Biochemist: The target is a bacterial choloylglycine hydrolase/NAAA C-terminal domain-containing protein, possibly just one domain of it: MKHRIMLIGAAIAALLSSASDADACSRVLYVGDTTVSNPDSVLRIVGRSLDWKTPIPTNIYVYPAGMSKIGNPAPNSVKWTSKYGAVYAVGYDGGITEGMNEKGLVVNSLFCRGAVYNNESNRDMPSMSLALFPGWLLDMNATTDEVIEVLRNRNFSIGGATFDGGTVSALHWGITDATGKSAIVEFDKGEINIYEGQDIPVLTNLPSFPVINAINDYWVEIGGVHMLPGTVTSPDRFVRGSFFNKNVVHTNDFREGFAIIRSIMANVSVPFHYTVETSPEVSSTQWRSYSDIRDRLYGFEVVDNLGVFYVDLKKVDLRPGAPVLRLDVSKTYDVVGDATHLLKKHAPFKPMY

The starting design is a 90-residue minibinder: MRRRFDFENFDVIVKIRTDDNGRRIQTYVFRDKETGEIIILIVDKTKNRFYVAVNGRVVEITEEQFVDILEEFRKLGVDIDELGFFRPRR

This is the structural model for those sequences.
């Protein structure tokens, strides 16, 4: 009896031994009390961990509206002038990992192995660098429905960018606007799969969003009060994030709500410098962010710093002609709370085309 | 839609999920009654793609590998034909 079960497990383990554990990131949308009469008072905070096998130096940029940009220095490239000012988290001072614009649109890039961005029907369309893609969405759209329209009417090809000088990043995106309308965007064999809904609560990495939800359905059935899956893997983090996000107090008080999403993000993070002998390249959480859509606050914490700080977009001039600002995250070891005054005039970052 | 089966060595749950875009995902969850170990076989019926999940890891597999895993469960007393929704090719 035990030998039969061990043989099935061993055969499947052999198939899984070729799988990489390097893809890690979590996104959780905390929604407060929606039963209130004023929908604008509902707290919505997107918590996000960025997990990777090495540090990703990340600075915070704030851009005004009215900036002219190109998607790639290729002859046939996407060109635009930003409609909205935004805050971006910029990895290596060269690639946007996420951001929030002045209309409360949030876009987060998470690792997802197996993404294939282009096919024969779209590879000759105007080029858009992967490094700028989430920023382009934030620059040009106020709502998730506007983003969905742009994607369904696709007129762009994705150019690759590398974060570590090696391989093209495989990503998928979580998107949420000020009403809580959300979308998950995945590129599969050059086609764009869009999964939309109200207040979509969780995204991690592999597998694709429909498949990981089907896995989560099992865990919902057996009841997470009794048992939750405990590993750092993408499906396990998705399940824990889903359970805890549902089973907390849903409040519109900022202090309490922020503490709640911060604690959820800690649960679905990977301990700093986590490693195991069988997978020494497992990612660990490098930083977390907290995009408070209602209050236009962009919170950030480096996991080996002492605290969490935030930028208040309401305190920044985002009108056309205002300067580009940058917050040097390397100088935030002991910074806590409102750090808007640490934004300084700076040149626009140079995209990693 | 969900069905539950109680075999000698396994509890099996078979479910089909349809999302708002009409994408259909079928799962077969095998729980070992002695150890509590869970093995999940997954079919994306819309894309005709197959996956196995165990111990928090998920890998895409071929249809042949999917059928081979189902046949191992059959050797252990699971009536694969009774499970419905997906029928293995020979």
């Amino acid at each position: 009896m035990k030998h039969r079960i061990m043989l099935i497990g061993a055969a499947i383990a052999a198939l899984l031994s070729s799988a990489s554990d390097a893809d890690a990131c979590s996104r959780v949308l905390y929604v407060g009390d929606t039963t209130v009469s004023n929908p604008d008072s509902v707290l919505r905070i997107v918590g996000r961990s960025l997990d990777w096998k090495t540090p990703i130096p990340t600075n915070i940029y704030v851009y005004p509206a009215g900036m002219s940009k190109i998607g790639n220095p290729a002859p046939n490239s996407v060109k635009w002038t930003s409609k909205y000012g935004a805050v971006y988290a910029v990895g290596y001072d060269g690639g946007i990992t996420e951001g929030m614009n002045e209309k409360g649109l949030v876009v987060n890039s998470l690792f997802c192995r197996g993404a294939v961005y282009n096919n024969e029907s779209n590879r000759d369309m105007p080029s858009m660098s992967l490094a700028l893609f989430p920023g382009w969405l934030l620059d040009m759209n106020a709502t998730t429905d506007e983003v969905i329209e742009v994607l369904r009417n696709r007129n762009f090809s994705i150019g690759g960018a590398t974060f570590d000088g090696g391989t093209v990043s495989a990503l998928h995106w979580g998107i949420t606007d000020a009403t809580g309308k959300s979308a998950i965007v995945e590129f599969d064999k050059g086609e764009i799969n869009i999964y939309e809904g109200q207040d979509i609560p969780v995204l991690t990495n592999l597998p694709s969003f429909p498949v990981i939800n089907a896995i989560n359905d099992y865990w919902v059935e057996i009841g997470g009060v009794h048992m939750l899956p405990g590993t750092v893997t993408s499906p396990d983090r998705f399940v824990r994030g889903s359970f805890f996000n549902k089973n907390v107090v849903h409040t519109n008080d900022f202090r309490e709500g922020f503490a709640i999403i911060r604690s959820i993000m800690a649960n679905v993070s990977v301990p700093f410098h986590y490693t195991v002998e069988t997978s020494p390249e497992v990612s660990s959480t490098q930083w977390r962010s907290y995009s408070d859509i209602r209050d236009r606050l962009y919170g950030f914490e480096v996991v080996d710093n002492l605290g969490v700080f935030y930028v208040d977009l309401k305190k920044v001039d985002l009108r056309p002609g205002a300067p580009v600002l940058r917050l040097d995250v390397s100088k935030t070891y002991d910074v806590v709370g409102d750090a808007t005054h640490l934004l300084k005039k700076h040149a626009p970052f140079k995209p990693m085309y | 839609m969900r069905r539950r089966f109680d075999f000698e060595n396994f509890d099996v749950i078979v479910k089909i999920r349809t999302d708002d875009n009409g994408r259909r995902i079928q799962t077969y969850v095998f729980r070992d009654k002695e150890t509590g170990e869970i093995i999940i076989l997954i079919v994306d019926k819309t894309k005709n793609r197959f996956y196995v999940a165990v111990n928090g890891r998920v890998v895409e597999i071929t249809e042949e590998q999917f059928v081979d895993i189902l046949e191992e469960f059959r050797k252990l007393g699971v009536d694969i034909d009774e499970l419905g929704f997906f029928r293995p090719r020979r």

Where does it sit?

Structural biologist: Its strands lie against two helical stretches of the target, one bearing I8, I12 and L16, the other running from P210 to E221. The contacts are largely hydrophobic, with salt bridges to target residues including D188, D217 and E221. All structures and binding changes here are computed, not measured in a lab.

Biochemist: Would R17->N, I25->F and Q65->I in the binder strengthen its grip?

Structural biologist: No, the predicted grip weakens greatly. Binder R17 pairs with target D217 and touches N213 and A214; the short, neutral asparagine does neither. F25 trades target A214 for V211, and I65 loses a faint contact with target L15. The binder shifts and its salt bridges to target E221 break. The starting design remains the baseline.

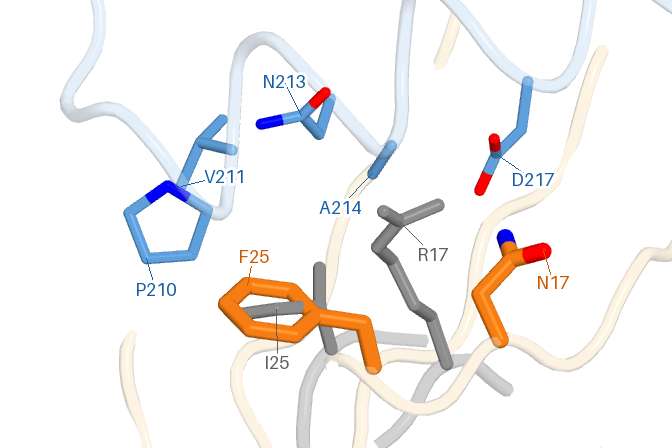
I25->F and R17->N beside target P210, V211, A214 and D217, with old side chains gray, new ones orange and target residues blue. Here and below, any dashes link polar atoms that lie close in one sampled model; the text counts only contacts that most of the models share.

Biochemist: Tell me whether I13->V with V54->I affects binding.

Structural biologist: It seems to: predicted binding weakens, so the baseline stays. Valine at 13 no longer reaches target Y218. Binder V54 rests against target I12 and L16, whereas isoleucine only grazes I12. Both substitutions look conservative, yet each costs hydrophobic contact.

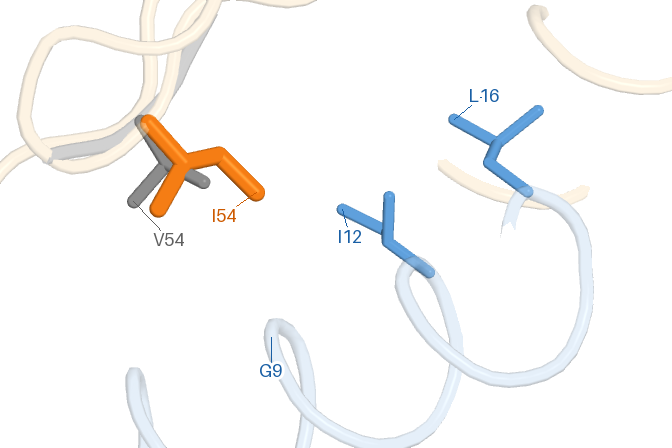
V54->I with target G9, I12 and L16.

Biochemist: Is the mutant with D19->E, V29->T and R49->K a stronger or a weaker candidate?

Structural biologist: Much weaker in the prediction, and it is dropped. Binder K49 keeps the salt bridge to target D188, T29 still meets target Y218, and E19 makes firmer contact with target P210. Threonine's hydroxyl may suit that aromatic neighbor poorly, but the contacts don't explain so large a loss.

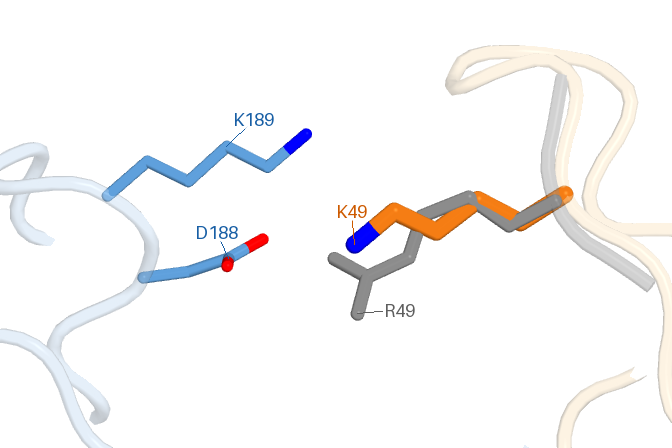
R49->K with target D188 and K189.

Biochemist: Tell me if R57->L with V59->A compromises binding.

Structural biologist: It doesn't; it strengthens predicted binding, and this mutant becomes the baseline. Both positions still touch target L16, and binder V58 gains target L206. Position 57 gives up a salt bridge to target D21, so a nonpolar neighbor for L16 may matter more, though the two substitutions share the credit.

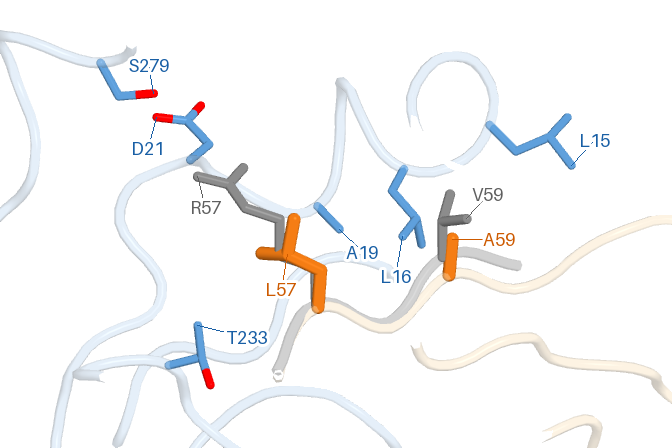
R57->L and V59->A with target L15, L16, A19 and D21.

Biochemist: Tighter or looser after I25->W, Y51->I and A59->F?

Structural biologist: Far looser, as modelled, so the baseline holds. Like phenylalanine earlier, W25 exchanges target A214 for V211, hinting that a large ring fits badly there. Binder I51 still touches target V211, and F59 spreads over target L15, L16 and A19. Meanwhile binder K15, R17 and V58 each lose a contact, so added bulk need not mean a better fit.

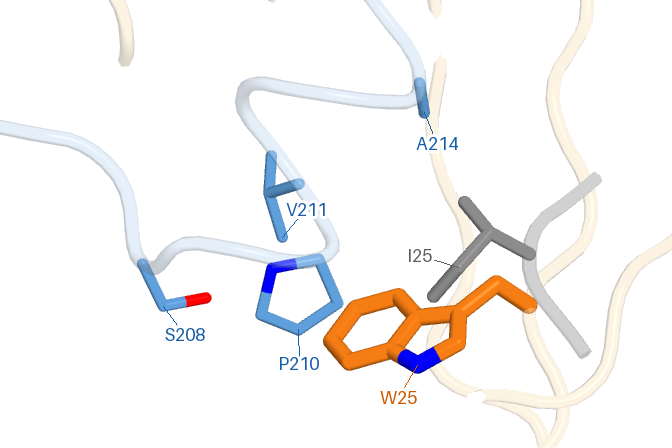
I25->W with target P210, V211 and A214.

Biochemist: Do R23->H, I38->P and N55->G make the association less stable?

Structural biologist: No, it is predicted to become more stable, and all three enter the baseline. H23 keeps arginine's contact with target P210. P38 touches target W219 as well as Y218, a nonpolar ring against two aromatics. Position 55 only brushes target T231 either way. Binder N21 also gains contact with target Y195 and a hydrogen bond to the E196 backbone. No single substitution can take the credit.

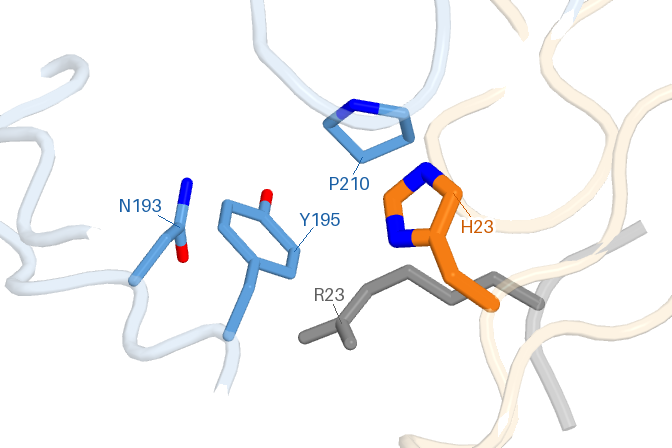
R23->H with target N193, Y195 and P210.

Biochemist: Would V52->M and A53->I strengthen the grip?

Structural biologist: No, they weaken the computed grip and are left behind. Binder V52 sits against target I12 and L16, while the longer, flexible methionine only skims I12 and L15. I53 touches target I215, as alanine does. Poorer packing at 52 is a plausible cause.

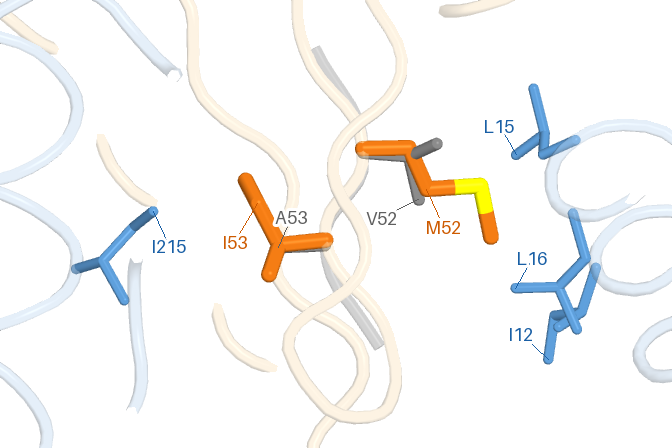
V52->M and A53->I with target I12, L15, L16 and I215.

Biochemist: Does I42->L with A53->V affect binding?

Structural biologist: It doesn't appear to in the prediction, and the baseline is unchanged. L42 retains target V211 and I215 and adds A214, while V53 stays on I215. This hydrophobic patch seems to tolerate modest changes among aliphatic side chains.

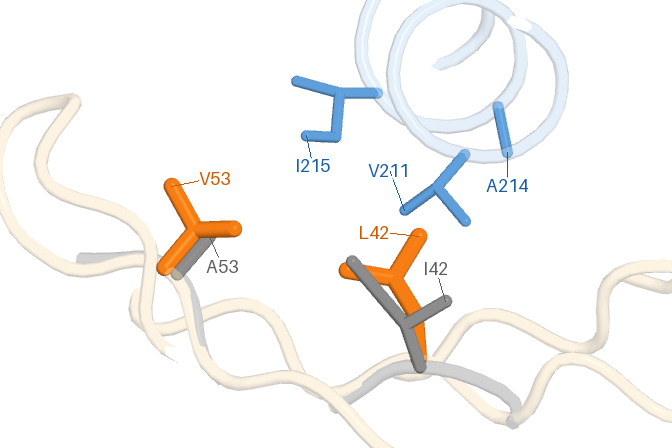
I42->L and A53->V with target V211, A214 and I215.

Biochemist: Stronger or weaker with F10->V, N21->A and V58->F?

Structural biologist: Predicted to be much weaker, so none is kept. V10 still touches target I5, but alanine at 21 loses both target Y195 and the hydrogen bond to the E196 backbone. F58 keeps target L206, P207 and P235 while losing I215. Either the missing amide or the bulky ring could be responsible.

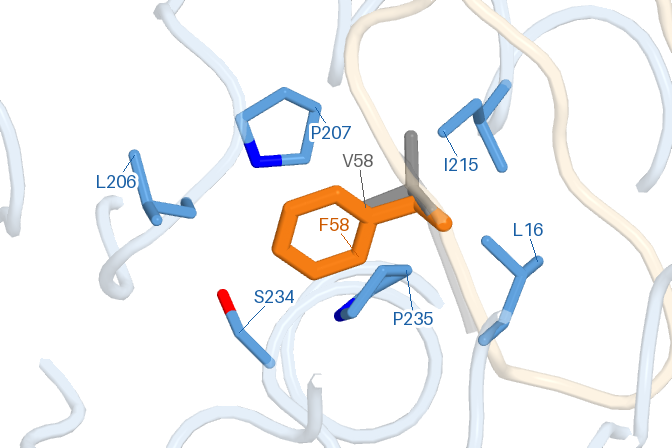
V58->F with target L206, P207, I215 and P235.

Biochemist: Tell me if R17->K, I42->V and V54->R compromise binding.

Structural biologist: No, predicted binding is intact, though no better, so the baseline stands. K17 preserves the salt bridge to target D217, and V42 keeps target V211 while swapping I215 for A214. Binder V54 touches target I12 and A13; arginine instead lies along G9 and I12 and hydrogen-bonds to the G9 backbone.

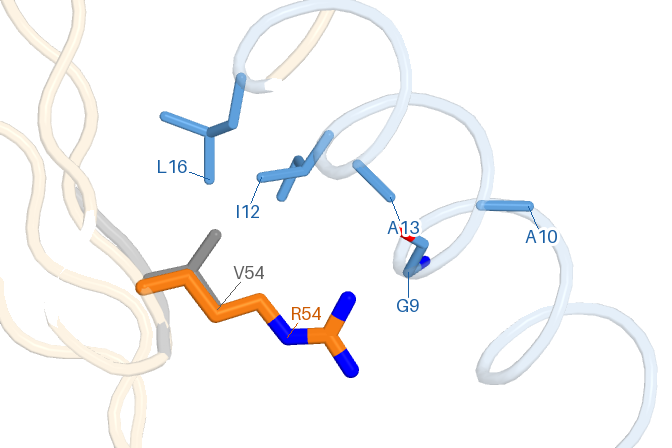
V54->R with target G9, I12 and A13.

Biochemist: Tighter or looser after D32->E, P38->E and E72->Q?

Structural biologist: Looser in the model, so the baseline stays. E32 adds hydrogen bonds to the backbone of target R4 and I5, and Q72 settles against target I8. E38 hydrogen-bonds to target Y218 but loses W219, and binder K15 loses its salt bridge to target D217. The new hydrogen bonds may not repay placing a charge beside those aromatics.

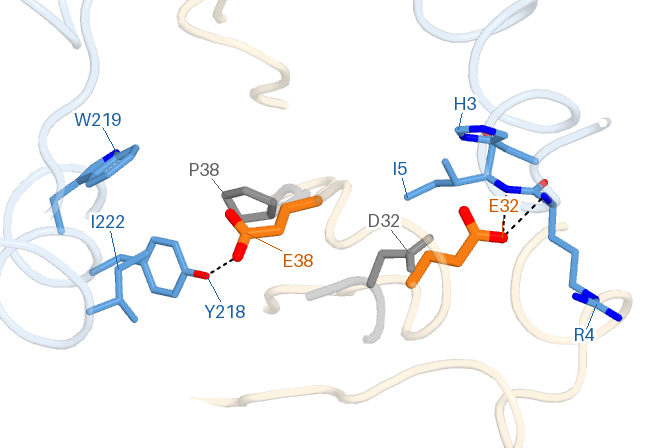
D32->E and P38->E with target R4, I5, Y218 and W219.

Biochemist: Do F7->Y, N9->F and P38->V destabilize the association?

Structural biologist: No, computed stability is about the same, and the baseline is retained. Position 7 has no lasting target contact either way. Binder N9 touches target M1 and I5, whereas phenylalanine just grazes R4. V38 keeps target Y218 without W219, suggesting that the W219 contact is dispensable.

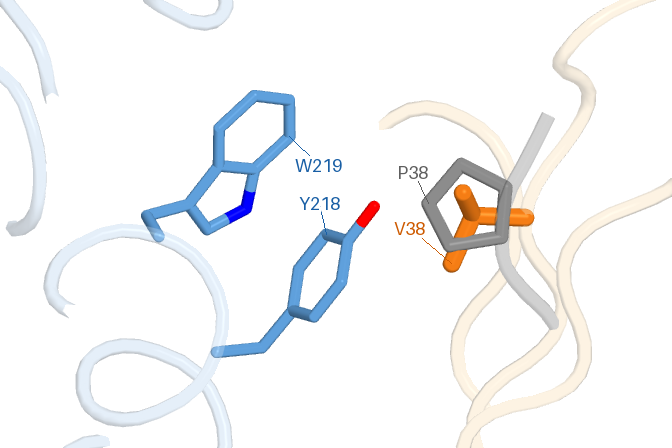
P38->V with target Y218 and W219.

Biochemist: Would N9->Y, F50->L and V54->R strengthen the grip?

Structural biologist: Yes, predicted binding strengthens, making this mutant the baseline. Y9 keeps target M1 and I5, and position 50 stays clear of the target. R54 again hydrogen-bonds to the target's G9 backbone, its long stem lying against I12. Binder I39, Q65 and F73 gain contacts with target I12, L15 and I8, respectively. Since V54->R also appears in a mutant with no gain, it cannot be credited alone.

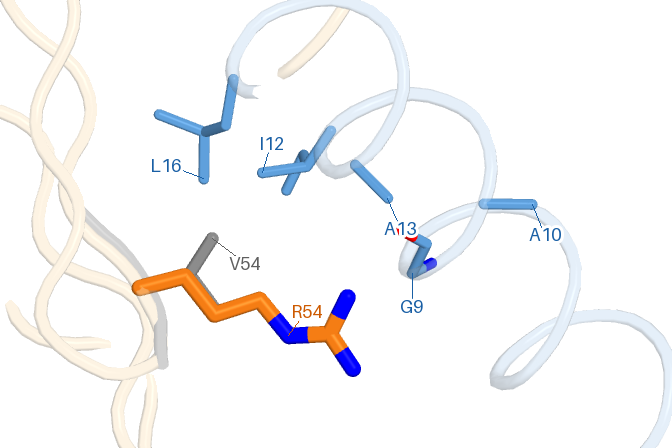
V54->R with target G9, I12 and L16.

Biochemist: Tell me whether R17->K, I42->V and E72->S affect binding.

Structural biologist: They don't appear to, as modelled, so the baseline stays. K17 loses a hydrogen bond to the target's N213 backbone but keeps the D217 salt bridge. V42 again trades target I215 for A214, and S72 touches target I8, as glutamate does.

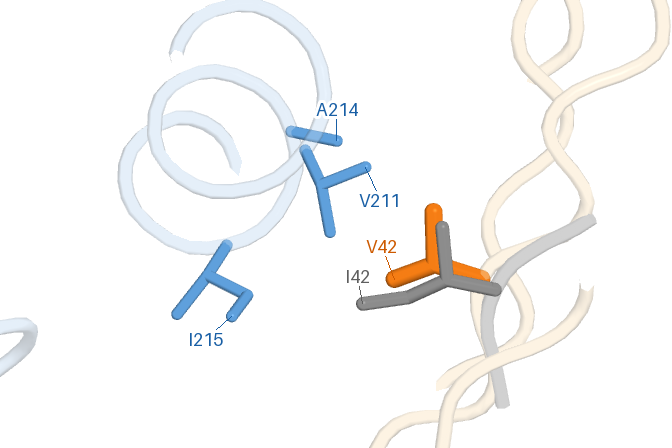
I42->V with target V211, A214 and I215.

Biochemist: Which design comes out best overall?

Structural biologist: The one carrying N9->Y, R23->H, I38->P, F50->L, V54->R, N55->G, R57->L and V59->A. It is predicted to bind far better than the start, with a confidently modelled interface: MRRRFDFEYFDVIVKIRTDDNGHRIQTYVFRDKETGEPIILIVDKTKNRLYVARGGLVAEITEEQFVDILEEFRKLGVDIDELGFFRPRR

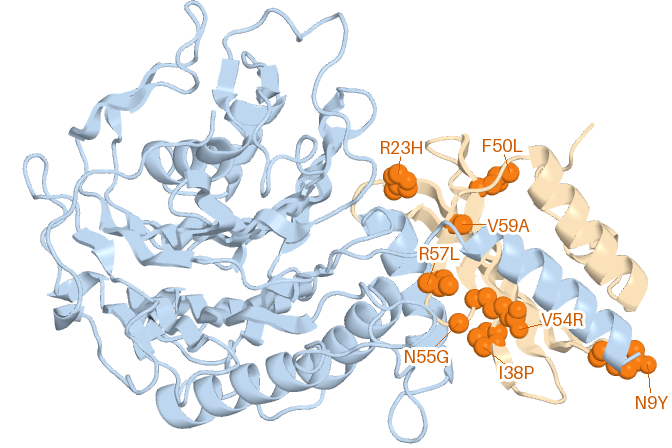
The final complex, target pale blue and binder pale orange, with side chains that differ from the start as orange spheres.

Biochemist: So what does this target want from a binder?

Structural biologist: The predictions favor well-fitted nonpolar contacts on both helical stretches, although substitutions always come in groups, so each preference is an inference. On one side, binder I39, L57, A59, I69 and F73 cover target I8, I12 and L16, with R54 reaching the G9 backbone and Y9 lying on M1 and I5. On the other, aliphatic side chains at binder 25, 42, 53 and 58 meet target P207, P210, V211 and I215, while nonpolar ones at 29, 38 and 40 meet Y218.

Among polar contacts, the predictions favor arginine or lysine at binder 17 for target D217 and asparagine at 21 for the E196 backbone; salt bridges from binder R2 to target E221 and binder R49 to target D188 persist too. They argue against large aromatics at binder 25, 58 and 59, methionine at 52, isoleucine at 54, glutamate at 38, and shortening I13 or removing the charge at 17.